Mutations in a minibinder against EhpN

The target was EhpN from Enterobacterales, possibly a single domain of the protein.

Target sequence: MECKQKGHQVIVEEIKYMLKEMDVRMDDNFTDLGGNSIMAMIITDNLQKKYSINIELAQLLGSKIGEIELKPLGK

Starting binder sequence: PSEEELLRLIDEALESVVDFLRENNIDEELIEEMVDLVQEAKKELSKKGKKFLLILLAEMIEVLKNGEYDDKQIINALIRYLRKKLRKARNQ

Co-folded model of the target and the binder:
């Protein structure tokens, strides 16, 4: 019954795909890796639509990946 | 910047985005929907929300000119983002 859903790991994988970067870690900042606000907007939209993960765009742009608050869909 | 300055900067950035989208034959209905939401955001978002909107619009101009992403995908993502932020602002 242990669910392996790891929301932050899903975010890491989306970032890897968007930036074509294989070395993305929980303590990285998306913008330090070369991400911009438009990429972040697309990632946030994809996370919601594909994985039902809701995050704040500002947190993706300003927080360490592992520190981003994961909100249930509908918040 | 003062709130009055922010609103003017948002208008200028929006105009640049719209001009680019029309030049690239993006559907007028989609452009109008985006514009309407930005105008609502100017009235309803906090000063911090307006500052972030300006950043999004300014960066959108750069990304659109580079051509790395589908223009419609970018616009629809912005529309969806603005709808969520406006809904939350009205519930405050």
């Amino acid at each position: 019954m242990e669910c392996k859903q790891k929301g932050h790991q899903v975010i890491v994988e989306e970032i890897k795909y968007m930036l074509k970067e294989m070395d993305v870690r929980m303590d990285d900042n998306f913008t330090d890796l070369g991400g911009n606000s438009i990429m972040a907007m697309i990632i946030t939209d994809n996370l919601q639509k594909k994985y039902s993960i809701n995050i704040e765009l500002a947190q993706l742009l300003g927080s360490k990946i592992g520190e981003i608050e994961l909100k249930p869909l509908g918040k | 910047p003062s709130e009055e300055e922010l609103l003017r900067l948002i208008d200028e950035a929006l105009e640049s985005v719209v001009d680019f989208l029309r030049e690239n034959n993006i559907d007028e209905e989609l452009i109008e929907e985006m514009v309407d939401l930005v105008q609502e955001a100017k009235k309803e978002l906090s000063k911090k929300g307006k500052k972030f909107l300006l950043i999004l619009l300014a960066e959108m101009i750069e990304v659109l000119k580079n051509g790395e992403y589908d223009d419609k995908q970018i616009i629809n993502a912005l529309i969806r983002y603005l709808r969520k932020k406006l809904r939350k602002a009205r519930n405050q």

All structures and effects on binding came from a structure prediction model, so they are plausible estimates rather than measurements.

1. E59K reversed the charge of Glu59 in binder helix 3, which lay against target Ser37 and hydrogen-bonded to its backbone and side chain. The variant came out behind the starting design in the prediction. It could not be placed reliably on the target, probably because lysine cannot accept hydrogen bonds as a carboxylate does.

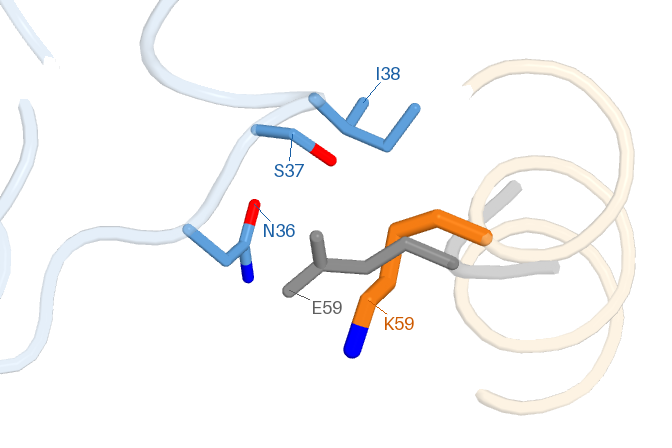
E59K is shown with the old side chain in gray, the new one in orange, and target Asn36, Ser37 and Ile38 in blue. Each close-up shows one of several predicted models, with close polar atoms joined by dashes; the text counts only contacts that most of the models share.

2. Y69F removed the hydroxyl from a binder loop residue touching target Met18 and Met39, while A77L enlarged a helix 4 residue touching target Met41. The modelled interface improved, and this variant became the running best. Phe69 contacted target Met18 and Ile42, and Leu77 spanned target Met41, Ile42 and Asp45, although binder Leu78 lost its packing there. Better coverage of this largely nonpolar surface may explain the gain, but neither mutation was tested alone.

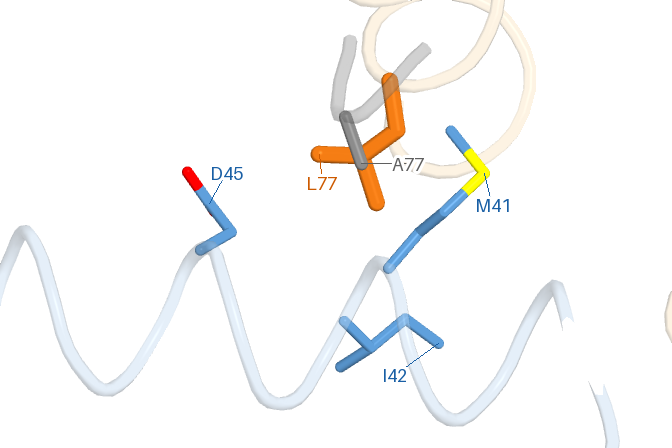
A77L is shown with target Met41, Ile42 and Asp45.

3. M60F put an aromatic ring in place of binder Met60, which rested on target Ile38 from helix 3. The calculation strongly disfavored it. No dependable binding arrangement emerged, suggesting that the rigid ring did not fit where flexible methionine had.

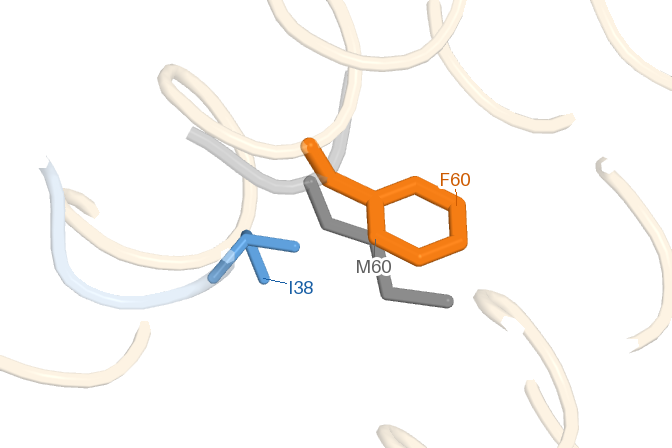
M60F is shown beside target Ile38.

4. E62D shortened a helix 3 residue that grazed target Asn36, and F69P replaced the loop ring lying on target Met18 and Ile42. The pair was expected to hurt binding greatly. The binder's placement became uncertain. Proline may have both removed packing and distorted the loop, though its effect could not be separated from that of E62D.

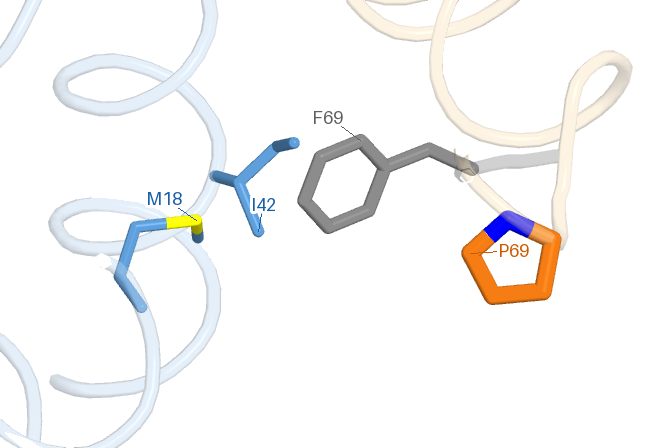
F69P is shown with target Met18 and Ile42.

5. E59K was tried again, now in the design carrying Phe69 and Leu77, where Glu59 touched target Asn36 and hydrogen-bonded to target Ser37. The variant came out far behind the running best in the prediction. Again no reliable complex formed, consistent with a need for a hydrogen-bond acceptor at this position.

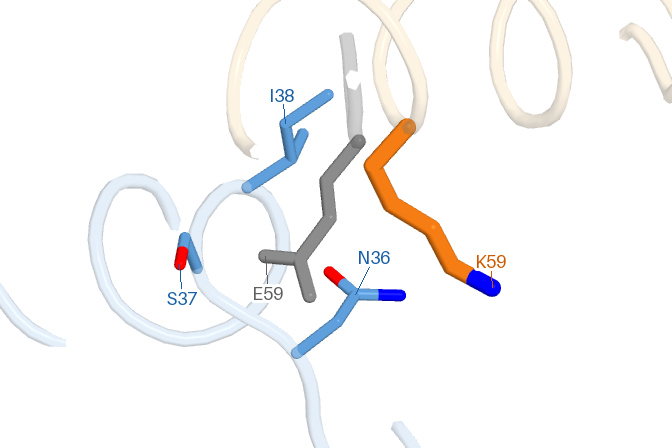
E59K is shown near target Asn36, Ser37 and Ile38.

6. I55A trimmed binder Ile55 in helix 3, which only brushed target Ser37. The modelled interface deteriorated. Ala55 made no consistent contact with the target, but so little was lost that the contacts did not readily explain the result.

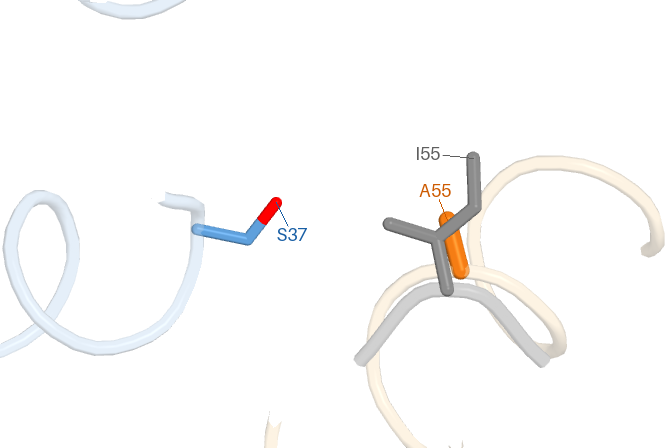
I55A is shown beside target Ser37.

7. R80S replaced a helix 4 arginine that formed a salt bridge with target Asp45 but also lay near the like-charged target Lys49. The prediction was essentially unchanged, and the running best kept Arg80. Ser80 had no lasting contact with the target, so the loss of an attraction may have been offset by relief of a repulsion.

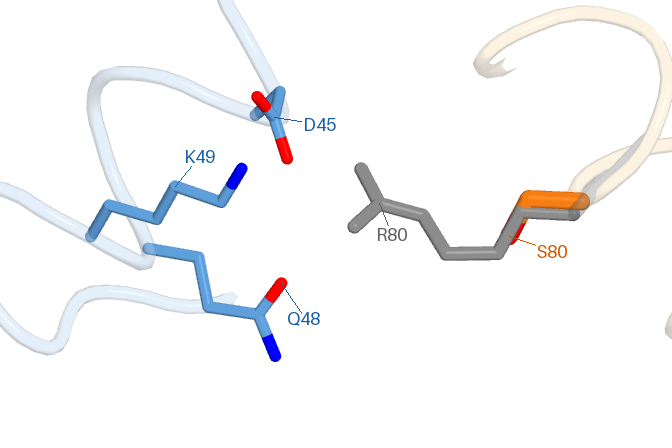
R80S is shown with target Asp45, Gln48 and Lys49.

8. V63Y enlarged a helix 3 residue resting on target Ile38. In helix 4, L77N replaced the leucine covering target Met41, Ile42 and Asp45, and L78N replaced one that grazed target Met41. The combination was heavily disfavored by the calculation and had no well-defined position on the target. Crowding by tyrosine, polar amides on a nonpolar surface or a less stable helix could each have contributed.

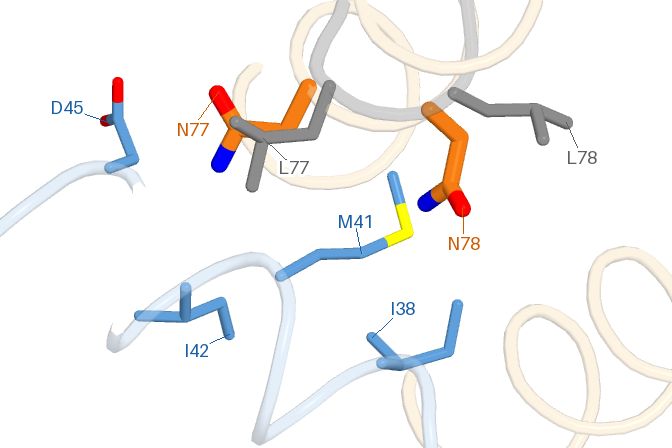
L77N and L78N are shown with target Ile38, Met41, Ile42 and Asp45, with the variant superimposed on the earlier design's pose.

9. Y81H put a smaller ring at a helix 4 position where tyrosine touched target Met41 and Leu57. The variant came out about level in the prediction and was not carried forward. His81 retained only the contact with target Met41, suggesting that reaching target Leu57 from here mattered little.

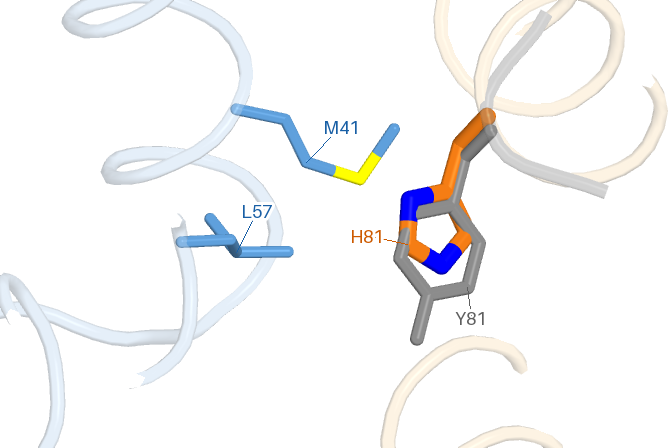
Y81H is shown with target Met41 and Leu57.

10. F52L replaced a helix 3 phenylalanine lying against target Ser37, Leu57 and Leu61. The mutation was expected to help and entered the running best. Leu52 sat on target Leu57 and Ala58. Binder Leu56 gained contact with target Leu57, and binder Lys85 formed a salt bridge with target Glu56, while binder Glu59 and Met60 lost packing on target Asn36 and Ile38, respectively. The smaller side chain may have let the helices settle more favorably.

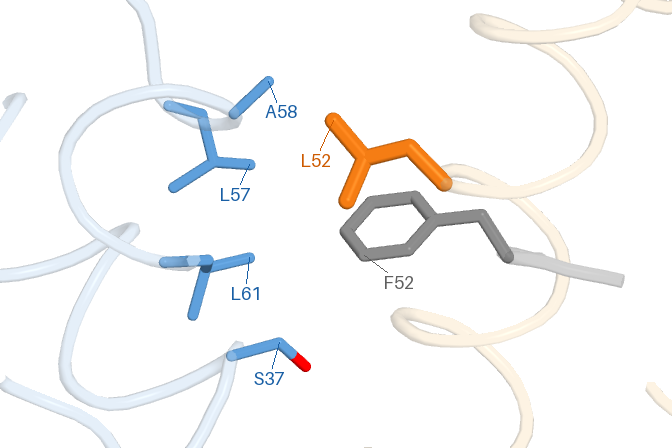
F52L is shown with target Ser37, Leu57, Ala58 and Leu61.

11. E59Q neutralized the glutamate that rested on and hydrogen-bonded to target Ser37. The calculation disfavored the change. Gln59 kept the hydrogen bonds to that serine's backbone and side chain but lost the packing. A neutral amide was probably a weaker partner for these groups than a charged carboxylate.

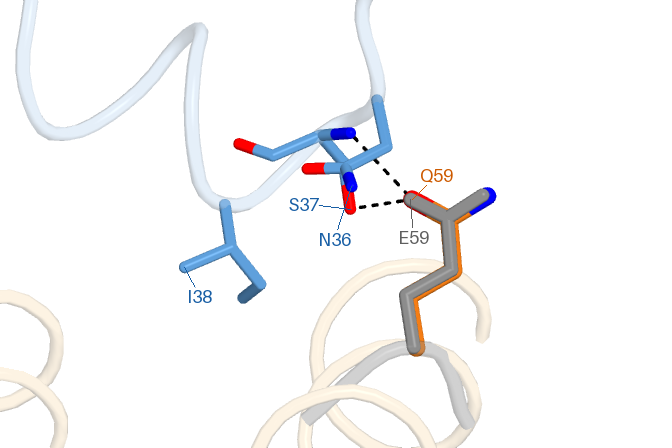
E59Q is shown with target Asn36, Ser37 and Ile38.

12. L52F restored phenylalanine where leucine touched target Leu57 and Ala58, M60K put a charge on a residue grazing target Ile38, and F69A removed the ring lying on target Ile42. The modelled interface deteriorated sharply, leaving no trustworthy placement of the binder. Undoing an earlier gain, bringing a charge near a nonpolar residue and losing loop packing were all plausible causes.

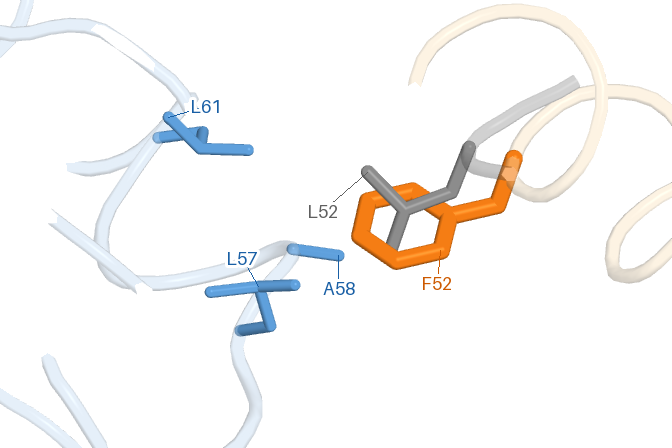
L52F is shown with target Leu57, Ala58 and Leu61.

13. I55R introduced a long, charged side chain where isoleucine made only glancing contact with target Ser37. This variant came out ahead in the prediction and became the running best. Arg55 lay against target Ser37 and Leu61, and binder Met60 regained its packing with target Ile38. No salt bridge appeared, so reach probably mattered more than charge, in keeping with the result for alanine.

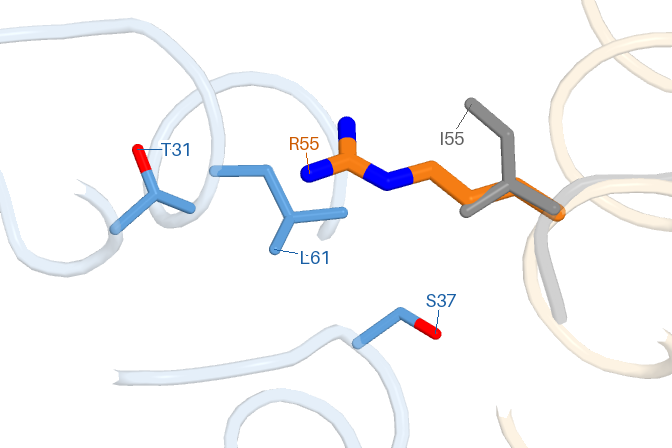
I55R is shown with target Thr31, Ser37 and Leu61.

14. L56F enlarged a helix 3 leucine touching target Ser37 and Leu57, and L77R replaced the leucine on target Met41, Ile42 and Asp45. Together they were expected to hurt considerably. Phe56 added contact with target Met41, while Arg77 left that residue, stayed on Ile42 and formed a salt bridge with Asp45. Binder Met60 lost its packing, and binder Lys85 its salt bridge. The new charge pair apparently could not compensate for disturbed nonpolar packing, though either mutation could have been responsible.

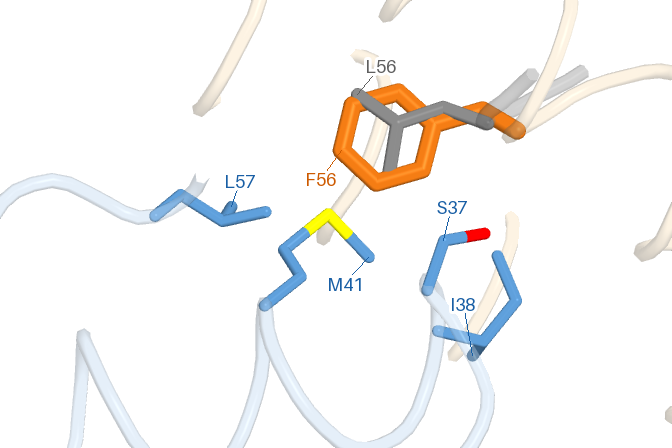
L56F is shown with target Ser37, Ile38, Met41 and Leu57.

15. E59R replaced the glutamate that touched target Asn36 and hydrogen-bonded to target Ser37, while E68D shortened a loop residue brushing target Met39. In the prediction, the variant fell far behind. Arg59 lay against target Asn36 and Ile38 without the hydrogen bonds, Asp68 made no stable contact, and binder Met60 lost its packing with target Ile38. Given the lysine variants, losing the acceptor at position 59 was the likelier cause.

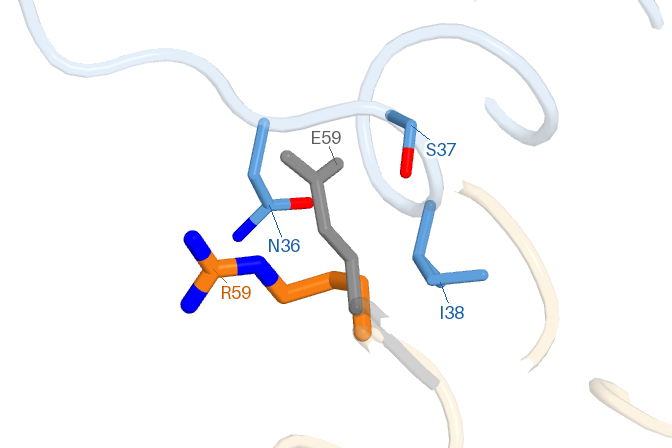
E59R is shown with target Asn36, Ser37 and Ile38.

16. Three mutations preserved charge: E59D at the residue touching target Asn36 and bonded to Ser37, R80K at the arginine paired with target Asp45, and K84R at a helix 4 lysine hydrogen-bonded to target Gln48. The calculation favored the set, and all three entered the running best. Asp59 kept the hydrogen bonds and lay against both target Asn36 and Ser37, while binder Arg55 gained a backbone hydrogen bond to that serine. Lys80 kept the salt bridge without the close approach to target Lys49, and Arg84 only skimmed target Gln48, Asn54 and Lys75. A closer fit or reduced repulsion may have helped, but no single mutation could be credited.

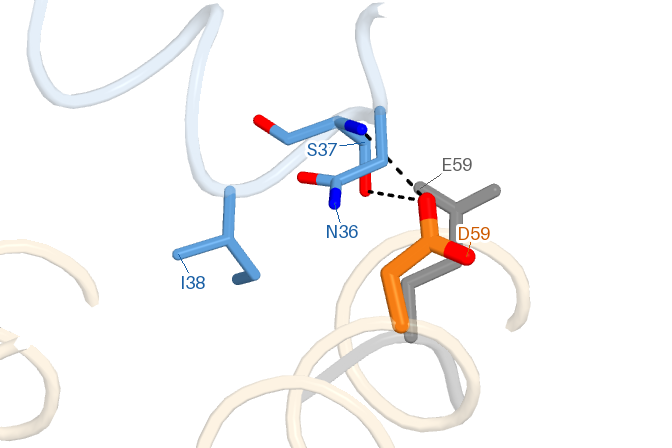
E59D is shown with target Asn36, Ser37 and Ile38.

17. I74N made polar a helix 4 residue resting on target Ile38, and R84K restored lysine where arginine lightly touched target Gln48, Asn54 and Lys75. The modelled interface deteriorated severely, and the binder could not be positioned with confidence. Since earlier running bests had carried Lys84, the loss of nonpolar packing at position 74 was the more probable reason.

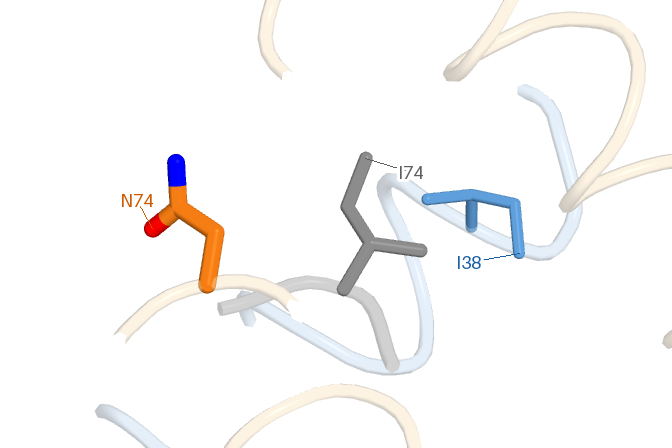
I74N is shown beside target Ile38, with the variant superimposed on the earlier design's pose.

18. L52M replaced the leucine on target Leu57 and Ala58, L56M replaced the one on target Ser37 and Leu57, and D59G removed the carboxylate bonded to target Ser37. The calculation strongly disfavored the variant. Both methionines kept the old contacts, with Met52 adding target Leu61 and Met56 adding target Met41, but Gly59 only grazed target Asn36, Ser37 and Ile38. The extra packing probably could not replace the lost hydrogen bonds, and glycine may also have weakened the helix.

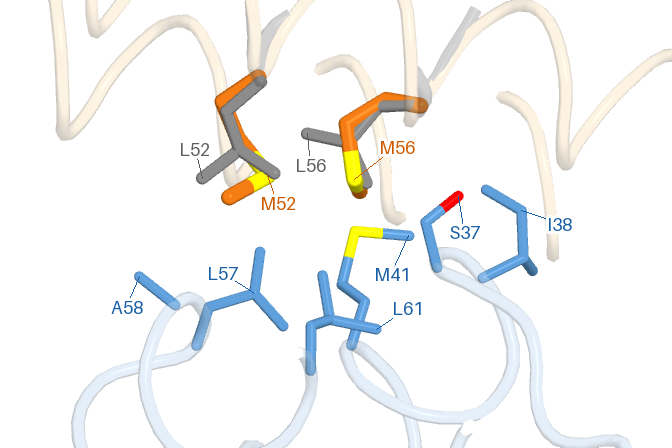
L56M and L52M are shown with target Ser37, Ile38, Met41, Leu57, Ala58 and Leu61.

19. R55Y replaced the arginine lying on target Ser37 and Leu61, and L77M replaced the leucine on target Met41, Ile42 and Asp45. The pair came out behind in the prediction and was dropped. Tyr55 kept the backbone hydrogen bond to target Ser37 but lost the packing, whereas Met77 retained leucine's partners. Binder Leu56 and Tyr81 gained contact with target Met41, and binder Arg84 hydrogen-bonded to target Gln48, but binder Phe69 lost target Met39. The lost packing may have outweighed these gains, although neither mutation was isolated.

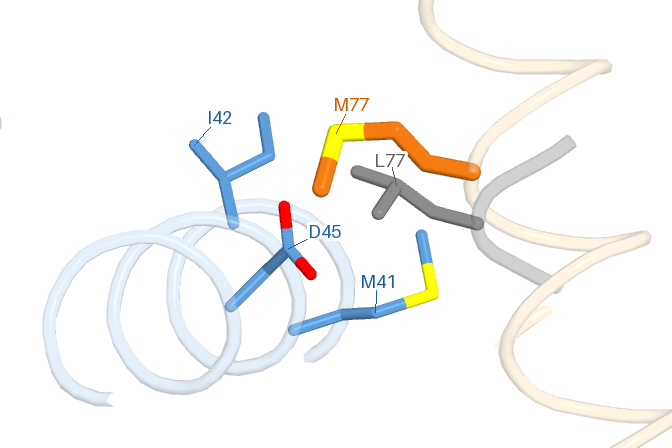
L77M is shown with target Met41, Ile42 and Asp45.

The best design overall was variant 16, which carried F52L, I55R, E59D, Y69F, A77L, R80K and K84R. It came out far ahead of the starting design in the prediction, with a confidently modelled interface.

Final binder sequence: PSEEELLRLIDEALESVVDFLRENNIDEELIEEMVDLVQEAKKELSKKGKKLLLRLLADMIEVLKNGEFDDKQIINLLIKYLRRKLRKARNQ

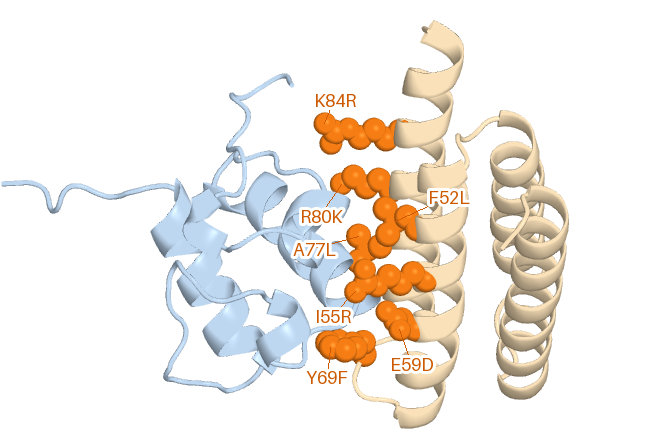
The whole final complex is shown with the target in pale blue, the binder in pale orange and the side chains that differ from the start as orange spheres.

Against EhpN, the predictions favored a carboxylate at binder position 59, hydrogen-bonded to the backbone and side chain of target Ser37. Aspartate and glutamate both served, glutamine was poorer, and every variant with lysine, arginine or glycine there fell behind. Nearby, the predictions preferred leucine to phenylalanine at position 52, with binder Leu56 also resting on target Leu57, and a long arginine at position 55 reaching target Leu61.

They also favored nonpolar cover for the target's hydrophobic surface: binder Met60, Val63 and Ile74 around target Ile38, binder Phe69 on target Met18, Met39 and Ile42, and binder Leu77 across target Met41 and Ile42. Binder lysines supplied salt bridges, from position 80 to target Asp45 and from 85 and 88 to target Glu56, although serine was tolerated at 80 and the other two positions were never varied. Besides losing the carboxylate, the predictions argued against phenylalanine at position 60 and, on the weaker evidence of combined mutations, against removing the ring at 69 or placing polar or charged side chains at 60, 74 and 77.